Fitting a minibinder to a DUF488 family protein

A tryptophan sat on a helix of the target, a DUF488 family protein from a Dehalococcoidia bacterium, with a glycine and a methionine one turn along. A 63-residue minibinder was modelled against this surface.

Target sequence: MTEQSEVHIETGSVYHPPDEPFPRLLVMRRWPRGVAKGAVDQWERDLGPSDELRKAYLAGEVDWPAFASRYRAEMAERLSLVAWAAGMARTTGVTLLCGSHPESECHRSILADLIREYLTAEG

Starting binder sequence: QSFPLDADLKERFLQLMLRQVRLRKKGKKFRGFSEESLEAFRRFAGDATYEEFMKKKKEIEEE

Here is the predicted structure of the unmutated complex.
Amino acid sequence: MTEQSEVHIETGSVYHPPDEPFPRLLVMRRWPRGVAKGAVDQWERDLGPSDELRKAYLAGEVDWPAFASRYRAEMAERLSLVAWAAGMARTTGVTLLCGSHPESECHRSILADLIREYLTAEG
Amino acid sequence: QSFPLDADLKERFLQLMLRQVRLRKKGKKFRGFSEESLEAFRRFAGDATYEEFMKKKKEIEEE
């Protein structure tokens, strides 16, 4: 299995994006304040967590492991979008952008894991 | 047969592939697609989308 060395996924804040030439996917349901249209190549609302899940996390009603589990369940309902992002990671490369949350507490890192899992399962 | 993308997702994929062709033409830090990446694109997006990409790529490179 050699495809992992050819997969290119970067993650970052839309306010502090990585310096890579990959298409920039904004993976949030709502457009973030102060971000110009030109900072994003594609806005993929359905790769962001639902408003319900986001609000529950911000209110402290779910912790991070529960958020991650529920986000994965939401993405299972949108597997075609995950497959599409995986295709990009395998071809153009992809940069996954969302807000200023740390990587360990942002869905962009979970999505990167899902993309890698999809590519491994496909072969 | 790989996972089928619908027509809307294939179109989005095509446009992002062409974005990278334009970046390379402008001398940006995209090195072009490897043979393996083009094969992957054909597998993900299907033959028709792949053929459209190759045609439009050639057109961009010849502008």

Every structure and effect on binding described here came from computation, not experiment. Each variant was made from the best design so far, the parent sequence, and compared with it. Residues belong to the binder unless labelled as the target's.

The first variant placed p.Ala40Arg and p.Phe41Val in the binder's second helix, where Ala40 had rested on target Arg90 and Phe41 had grazed target Thr91. Put simply, the pair made the binder stick less tightly in the prediction. Arg40 hydrogen-bonded to the backbone of target Arg90 and Thr91, and Val41 met the latter. However, the binder shifted and Phe13 left target Trp84 and Gly87, perhaps outweighing those gains.

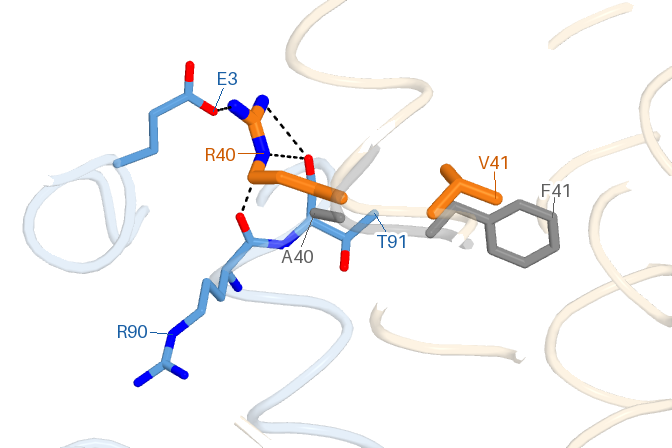
Replacements p.Ala40Arg and p.Phe41Val near target Arg90 and Thr91, with the old binder laid onto the new pose, old side chains gray, new ones orange and target residues blue. Only one of the repeated predictions is pictured each time, with dashes for its possible hydrogen bonds; the discussion ignores those that don't recur across predictions.

Next came p.Phe13Trp, p.Glu36Asn and p.Phe41Arg. Phe13, in the first helix, had covered target Trp84, Gly87, Met88 and Thr91, while Glu36 and Phe41 had skimmed the surface. Following these replacements, the complex was predicted to be far less stable. The binder moved, Asn36 met target Gln4, and Trp13 and Arg41 made only faint contact. Glycine leaves a shallow hollow on a helix, and tryptophan may have been too large for this one.

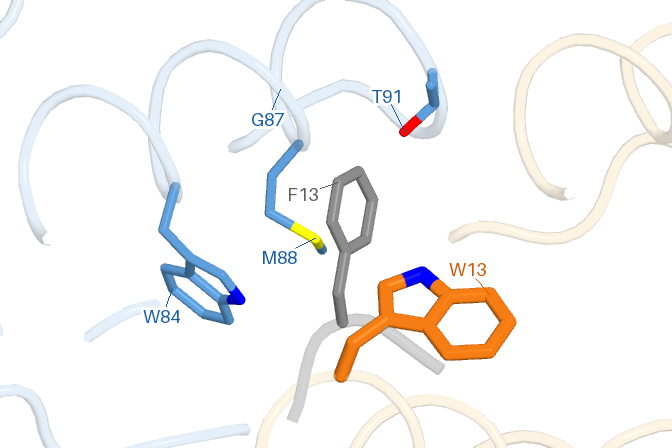
Replacement p.Phe13Trp beside target Trp84, Gly87, Met88 and Thr91.

Another variant combined p.Arg19His, p.Lys29Tyr and p.Glu36Tyr. Arg19, in the first helix, had formed a salt bridge with target Asp41 and a hydrogen bond to the backbone of target Pro21; the others were peripheral. Introduced together, these were a large setback for predicted binding. His19 scarcely reached target Asp41, and neither tyrosine gained a foothold. Short and mostly uncharged, histidine was probably a poor substitute for arginine.

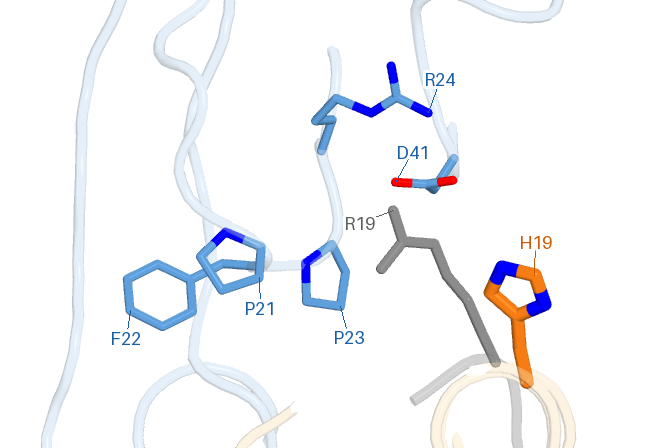
Replacement p.Arg19His with target Pro21, Arg24 and Asp41.

Replacements p.Gln20Tyr, p.Phe41Asn and p.Arg43Tyr spanned both helices. Gln20 had bonded to the backbone of target Pro21 and lain against target Pro23 and Thr92, Phe41 had brushed target Thr91, and Arg43 had sat near the like charge of target Arg90. This set was expected to weaken the complex greatly. No reliable pose emerged, so contacts could not explain why.

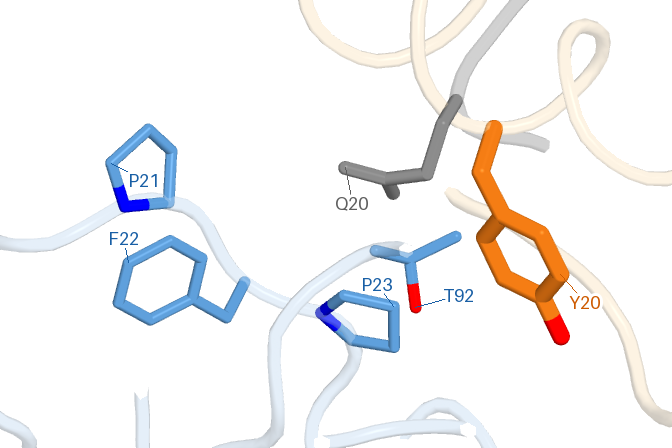
Replacement p.Gln20Tyr with target Pro21, Pro23 and Thr92.

The next variant carried p.Arg12His, p.Arg19Tyr and p.Lys29Met. Arg12, in the first helix, had leaned on target Gln42 and Trp84 and paired with target Glu44. Arg19 had paired with target Asp41, and Lys29 had grazed target Pro21. The binder was predicted to stick far less tightly, and could not be placed with confidence. Losing the positive partners of those acidic residues was a plausible cause.

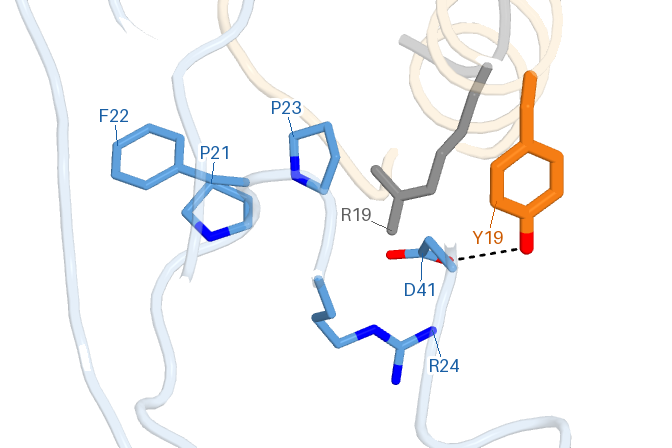
Replacement p.Arg19Tyr with target Pro21, Arg24 and Asp41.

Hydrophobic side chains were exchanged in p.Phe3Leu, p.Leu9Met and p.Phe44Ile. Phe3, in the opening loop, had touched target Leu79, Ser80, Ala83 and Tyr118; Leu9, target Ser80, Leu81 and Trp84; and Phe44, target Ala86, Gly87, Tyr118 and Leu119. Afterwards, the modelled complex was less stable. Leu3 kept only target Ser80, Met9 lost a backbone hydrogen bond to target Trp84, and Ile44 hardly reached the surface. The branched chains apparently covered less than the flat rings had.

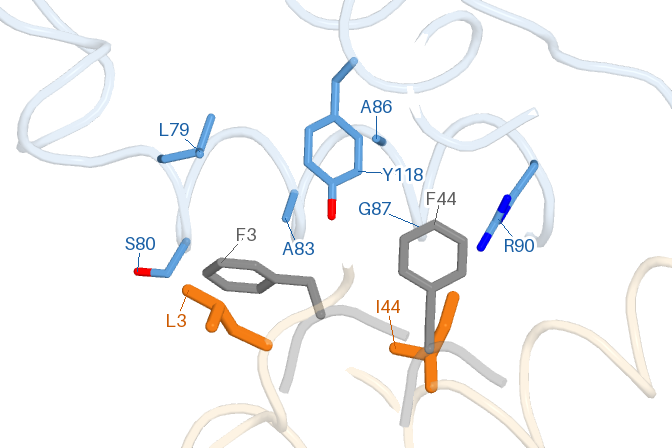
Replacements p.Phe3Leu and p.Phe44Ile near target Ser80, Ala83, Gly87 and Tyr118.

Replacement p.Phe3Pro removed the same loop ring, alongside p.Lys10Arg at a position with no lasting target contact. The pair was a setback for computed binding. Pro3 only brushed target Tyr118, and the hydrogen bonds from Leu9 to target Trp84 and Arg19 to target Pro21 disappeared. A small, rigid proline may have changed how the adjoining helix settled.

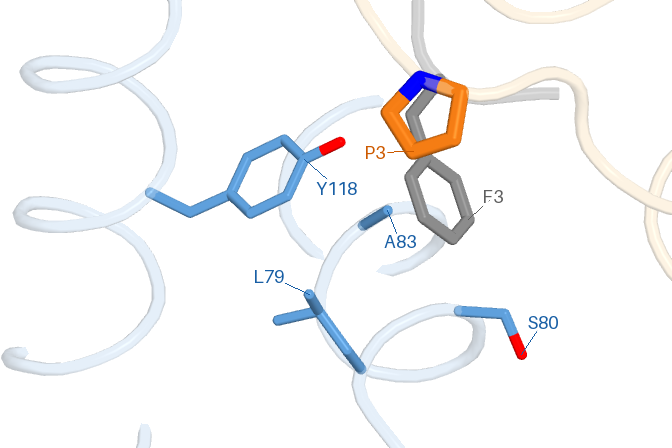
Replacement p.Phe3Pro with target Leu79, Ser80, Ala83 and Tyr118.

Then came p.Phe13Leu, p.Met17Leu and p.Phe33Val. Phe13 had lain over target Gly87 and its neighbours, while Met17 and Phe33, the latter in the loop between the helices, had covered target Thr91 and Thr92. The trio was expected to weaken the complex severely. Leu13 lost target Trp84 and Thr91, Leu17 kept only target Thr92, and Val33 came away. Hydrophobicity without the original reach seemed insufficient.

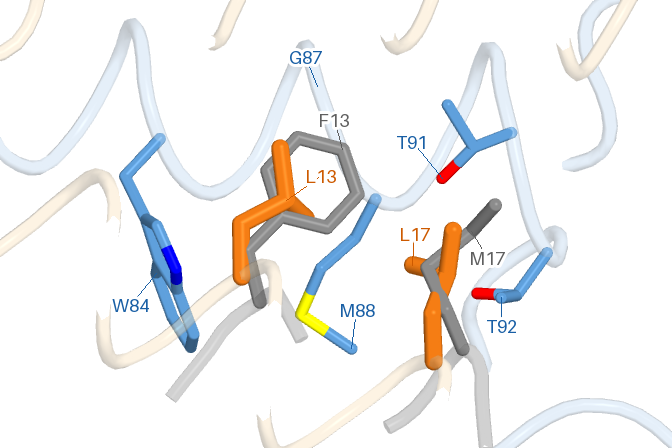
Replacements p.Phe13Leu and p.Met17Leu beside target Trp84, Met88, Thr91 and Thr92.

A related variant altered the same first-helix contacts through p.Phe13Asn and p.Met17Leu, adding p.Phe30Trp where the loop had skimmed target Pro21 and Thr92. In short, the binder was predicted to hold far less tightly. There was no dependable pose to inspect, though a polar asparagine would probably be costly to bury against target Trp84 and Met88.

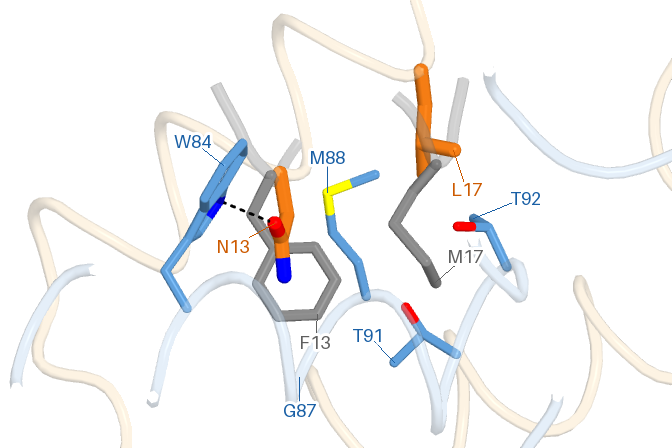
Replacements p.Phe13Asn and p.Met17Leu with target Trp84, Gly87, Met88 and Thr92.

Replacement p.Gly32Pro, at a loop position without steady contact, accompanied p.Ser37Ala, where serine had hydrogen-bonded to the backbone of target Arg90. Following both, the computed complex was about equally stable, and the parent sequence stayed. Ala37 made only glancing contact, while Phe30 settled onto target Thr92. Either the hydrogen bond mattered little or the new packing offset its loss.

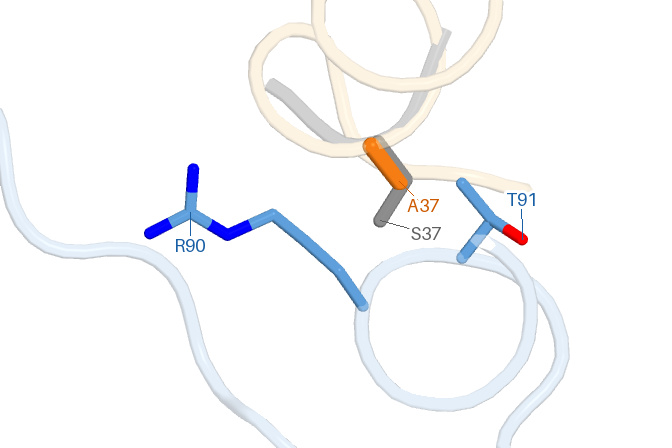
Replacement p.Ser37Ala beside target Arg90 and Thr91.

Another variant joined p.Met17Ile, p.Leu23Ile and p.Phe41Gln. Met17 had rested on target Thr91 and Thr92, Leu23 had grazed target Pro21, and Phe41 had grazed target Thr91. Together they were a major setback for predicted binding. The pose was too uncertain to explain this, although Phe41 may have helped support the binder's own fold.

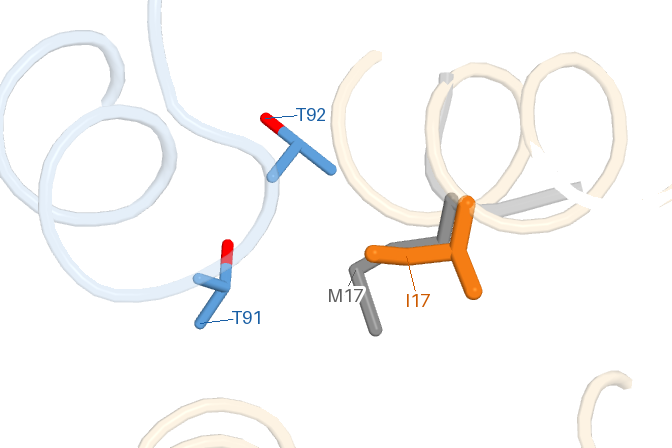
Replacement p.Met17Ile near target Thr91 and Thr92, with the variant laid onto the earlier design's pose.

Next were p.Pro4Leu, p.Leu5Phe and p.Gln20Ile. In the opening loop, Pro4 had lacked a steady partner and Leu5 had touched target Trp84; Gln20 had met target Pro21, Pro23 and Thr92. These replacements were expected to strengthen the complex, and the variant became the parent sequence. In a shifted pose, Leu4 brushed target Tyr118, Phe5 spanned target Ala83 and Trp84, and Ile20 kept target Pro23 and Thr92 without glutamine's hydrogen bond. Arg19 now bonded to target Gln42 and the backbone of target Asp41. Better nonpolar packing may have helped, but no replacement could be credited alone.

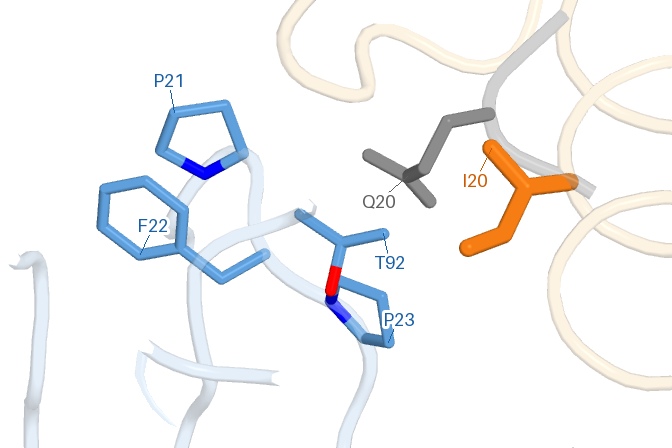
Replacement p.Gln20Ile with target Pro21, Phe22, Pro23 and Thr92.

Replacements p.Leu9Asn and p.Leu16His changed first-helix leucines that flanked target Trp84, with Leu9 also touching target Ser80 and Leu16 target Met88. Put simply, the modelled binder stuck far less tightly. His16 hydrogen-bonded to target Gln42, but Asn9 merely skimmed target Ser80, and neither covered the tryptophan. A new polar bond apparently could not repay the lost hydrophobic contact.

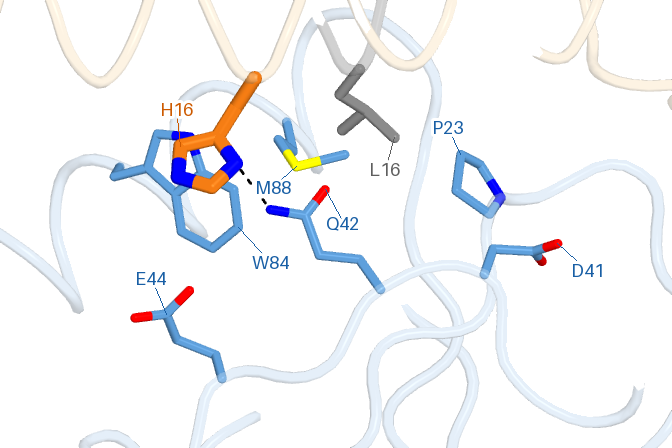
Replacement p.Leu16His near target Gln42, Trp84 and Met88.

The next variant combined p.Arg12Lys, p.Arg19Ala and the reversion p.Ile20Gln. Arg12 had engaged target Glu44 and Trp84; Arg19, target Asp41 and Gln42; and Ile20, target Pro23 and Thr92. Following these changes, the predicted complex was far less stable. Lys12 and Gln20 kept those partners, whereas Ala19 had none. Suspicion therefore fell on position 19, though it was not tested alone.

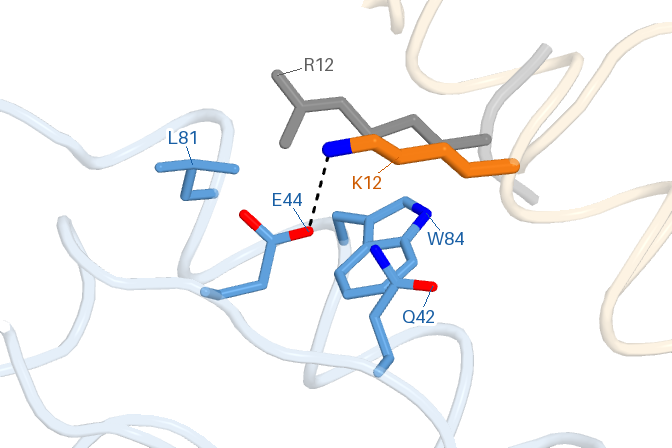
Replacement p.Arg12Lys with target Gln42, Glu44 and Trp84.

Then came p.Lys29Trp, p.Phe33Val and p.Phe44Leu. The loop residues Lys29 and Phe33 had made faint contact, while Phe44, in the second helix, had covered target Ala86, Gly87 and Arg90. Introduced into this binder, the set was a large setback for computed binding. Trp29 spread over target Pro21, Phe22 and Pro23, but Val33 stayed marginal and Leu44 retained only target Gly87. As with isoleucine earlier, position 44 seemed to miss its ring.

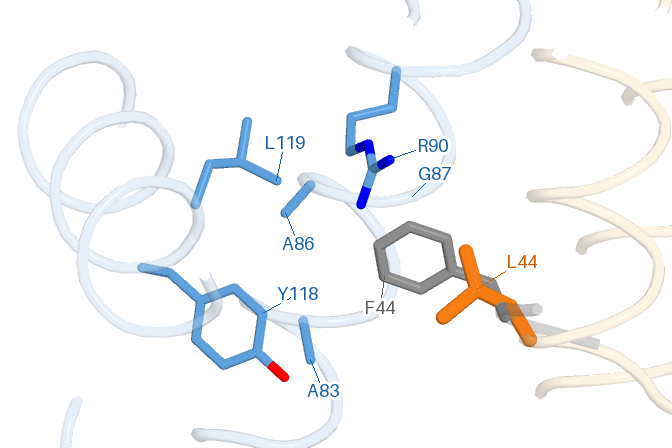
Replacement p.Phe44Leu beside target Ala86, Gly87 and Arg90.

Replacements p.Phe5Tyr and p.Phe13Thr each introduced a hydroxyl. Phe5 had lain on target Ala83 and Trp84, and Phe13 on target Gly87, Met88 and Thr91. The pair was expected to weaken the complex sharply. The binder shifted, Tyr5 lost steady contact, and Arg12 left target Trp84, although Thr13 hydrogen-bonded to that tryptophan and touched target Met88. This patch again appeared to prefer nonpolar cover.

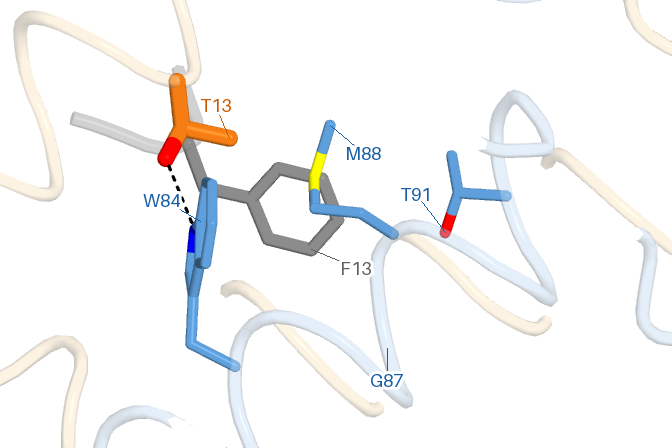
Replacement p.Phe13Thr with target Trp84, Gly87, Met88 and Thr91.

Another variant paired p.Phe30Leu with p.Ser37Asp. Phe30 had rested on target Phe22 and Pro23, and Ser37 on target Thr91. The binder was predicted to stick about as before, so the parent sequence was kept. Both new residues preserved those contacts and Asp37 added a salt bridge to target Arg90, while Arg31 lost its hold on target His8 and Phe22. The gains and losses may have cancelled.

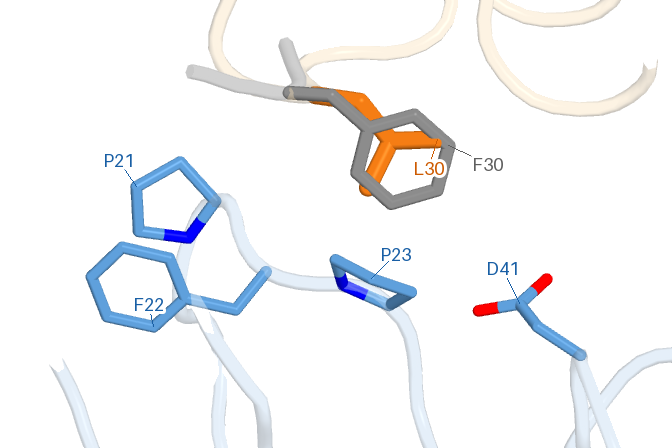
Replacement p.Phe30Leu near target Phe22 and Pro23.

Replacements p.Arg19Lys and p.Arg43Tyr exchanged an arginine in each helix. Arg19 had bonded to target Gln42 and the backbone of target Asp41, while Arg43 had no lasting partner. Following the pair, the modelled complex was more stable, and both were carried forward. Lys19 kept the backbone bond, Tyr43 hydrogen-bonded to target Glu122, Leu16 gained target Gln42, and Met17 gained target Met88 and Thr92. Lysine probably preserved the reach and charge that histidine, tyrosine and alanine had not. Tyr43 had also appeared in a much poorer variant, so any benefit from it likely depended on context.

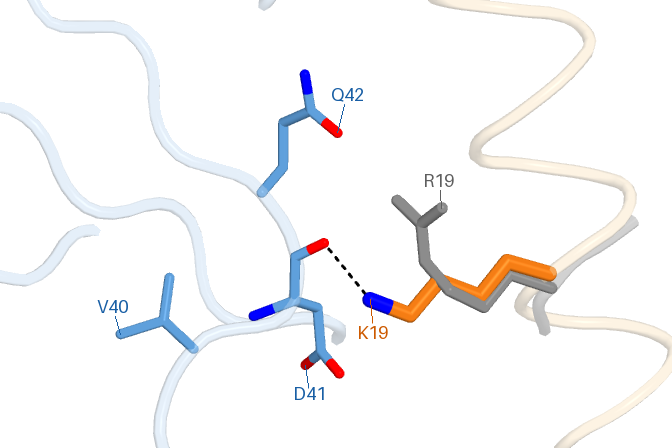
Replacement p.Arg19Lys with target Val40, Asp41 and Gln42.

That variant was the best overall, with a confidently modelled interface and better predicted binding than the start. It carried p.Pro4Leu, p.Leu5Phe, p.Arg19Lys, p.Gln20Ile and p.Arg43Tyr.

Final binder sequence: QSFLFDADLKERFLQLMLKIVRLRKKGKKFRGFSEESLEAFRYFAGDATYEEFMKKKKEIEEE

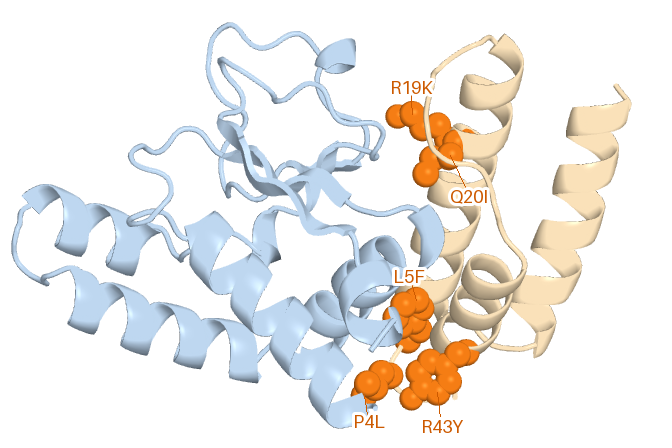
The whole final complex, with the target pale blue, the binder pale orange and side chains that differ from the start as orange spheres.

Because replacements always came in groups, the lessons for single positions remained inferences. The predictions favored hydrophobic cover around target Trp84, Gly87 and Met88, from phenylalanines at binder positions 5, 13 and 44 and leucines at 9 and 16. Met17, Ile20 and Phe33 extended that cover toward target Thr91, Thr92 and Pro23. At the rim, they favored long, positive side chains at 12 and 19, facing target Glu44 and Asp41, and possibly tyrosine at 43, facing target Glu122. Positions 30, 32 and 37 tolerated some change. The predictions argued against resizing Phe13, giving up the rings at 33, 41 or 44, removing the charge at 19, or trading nonpolar contact around target Trp84 for new hydrogen bonds.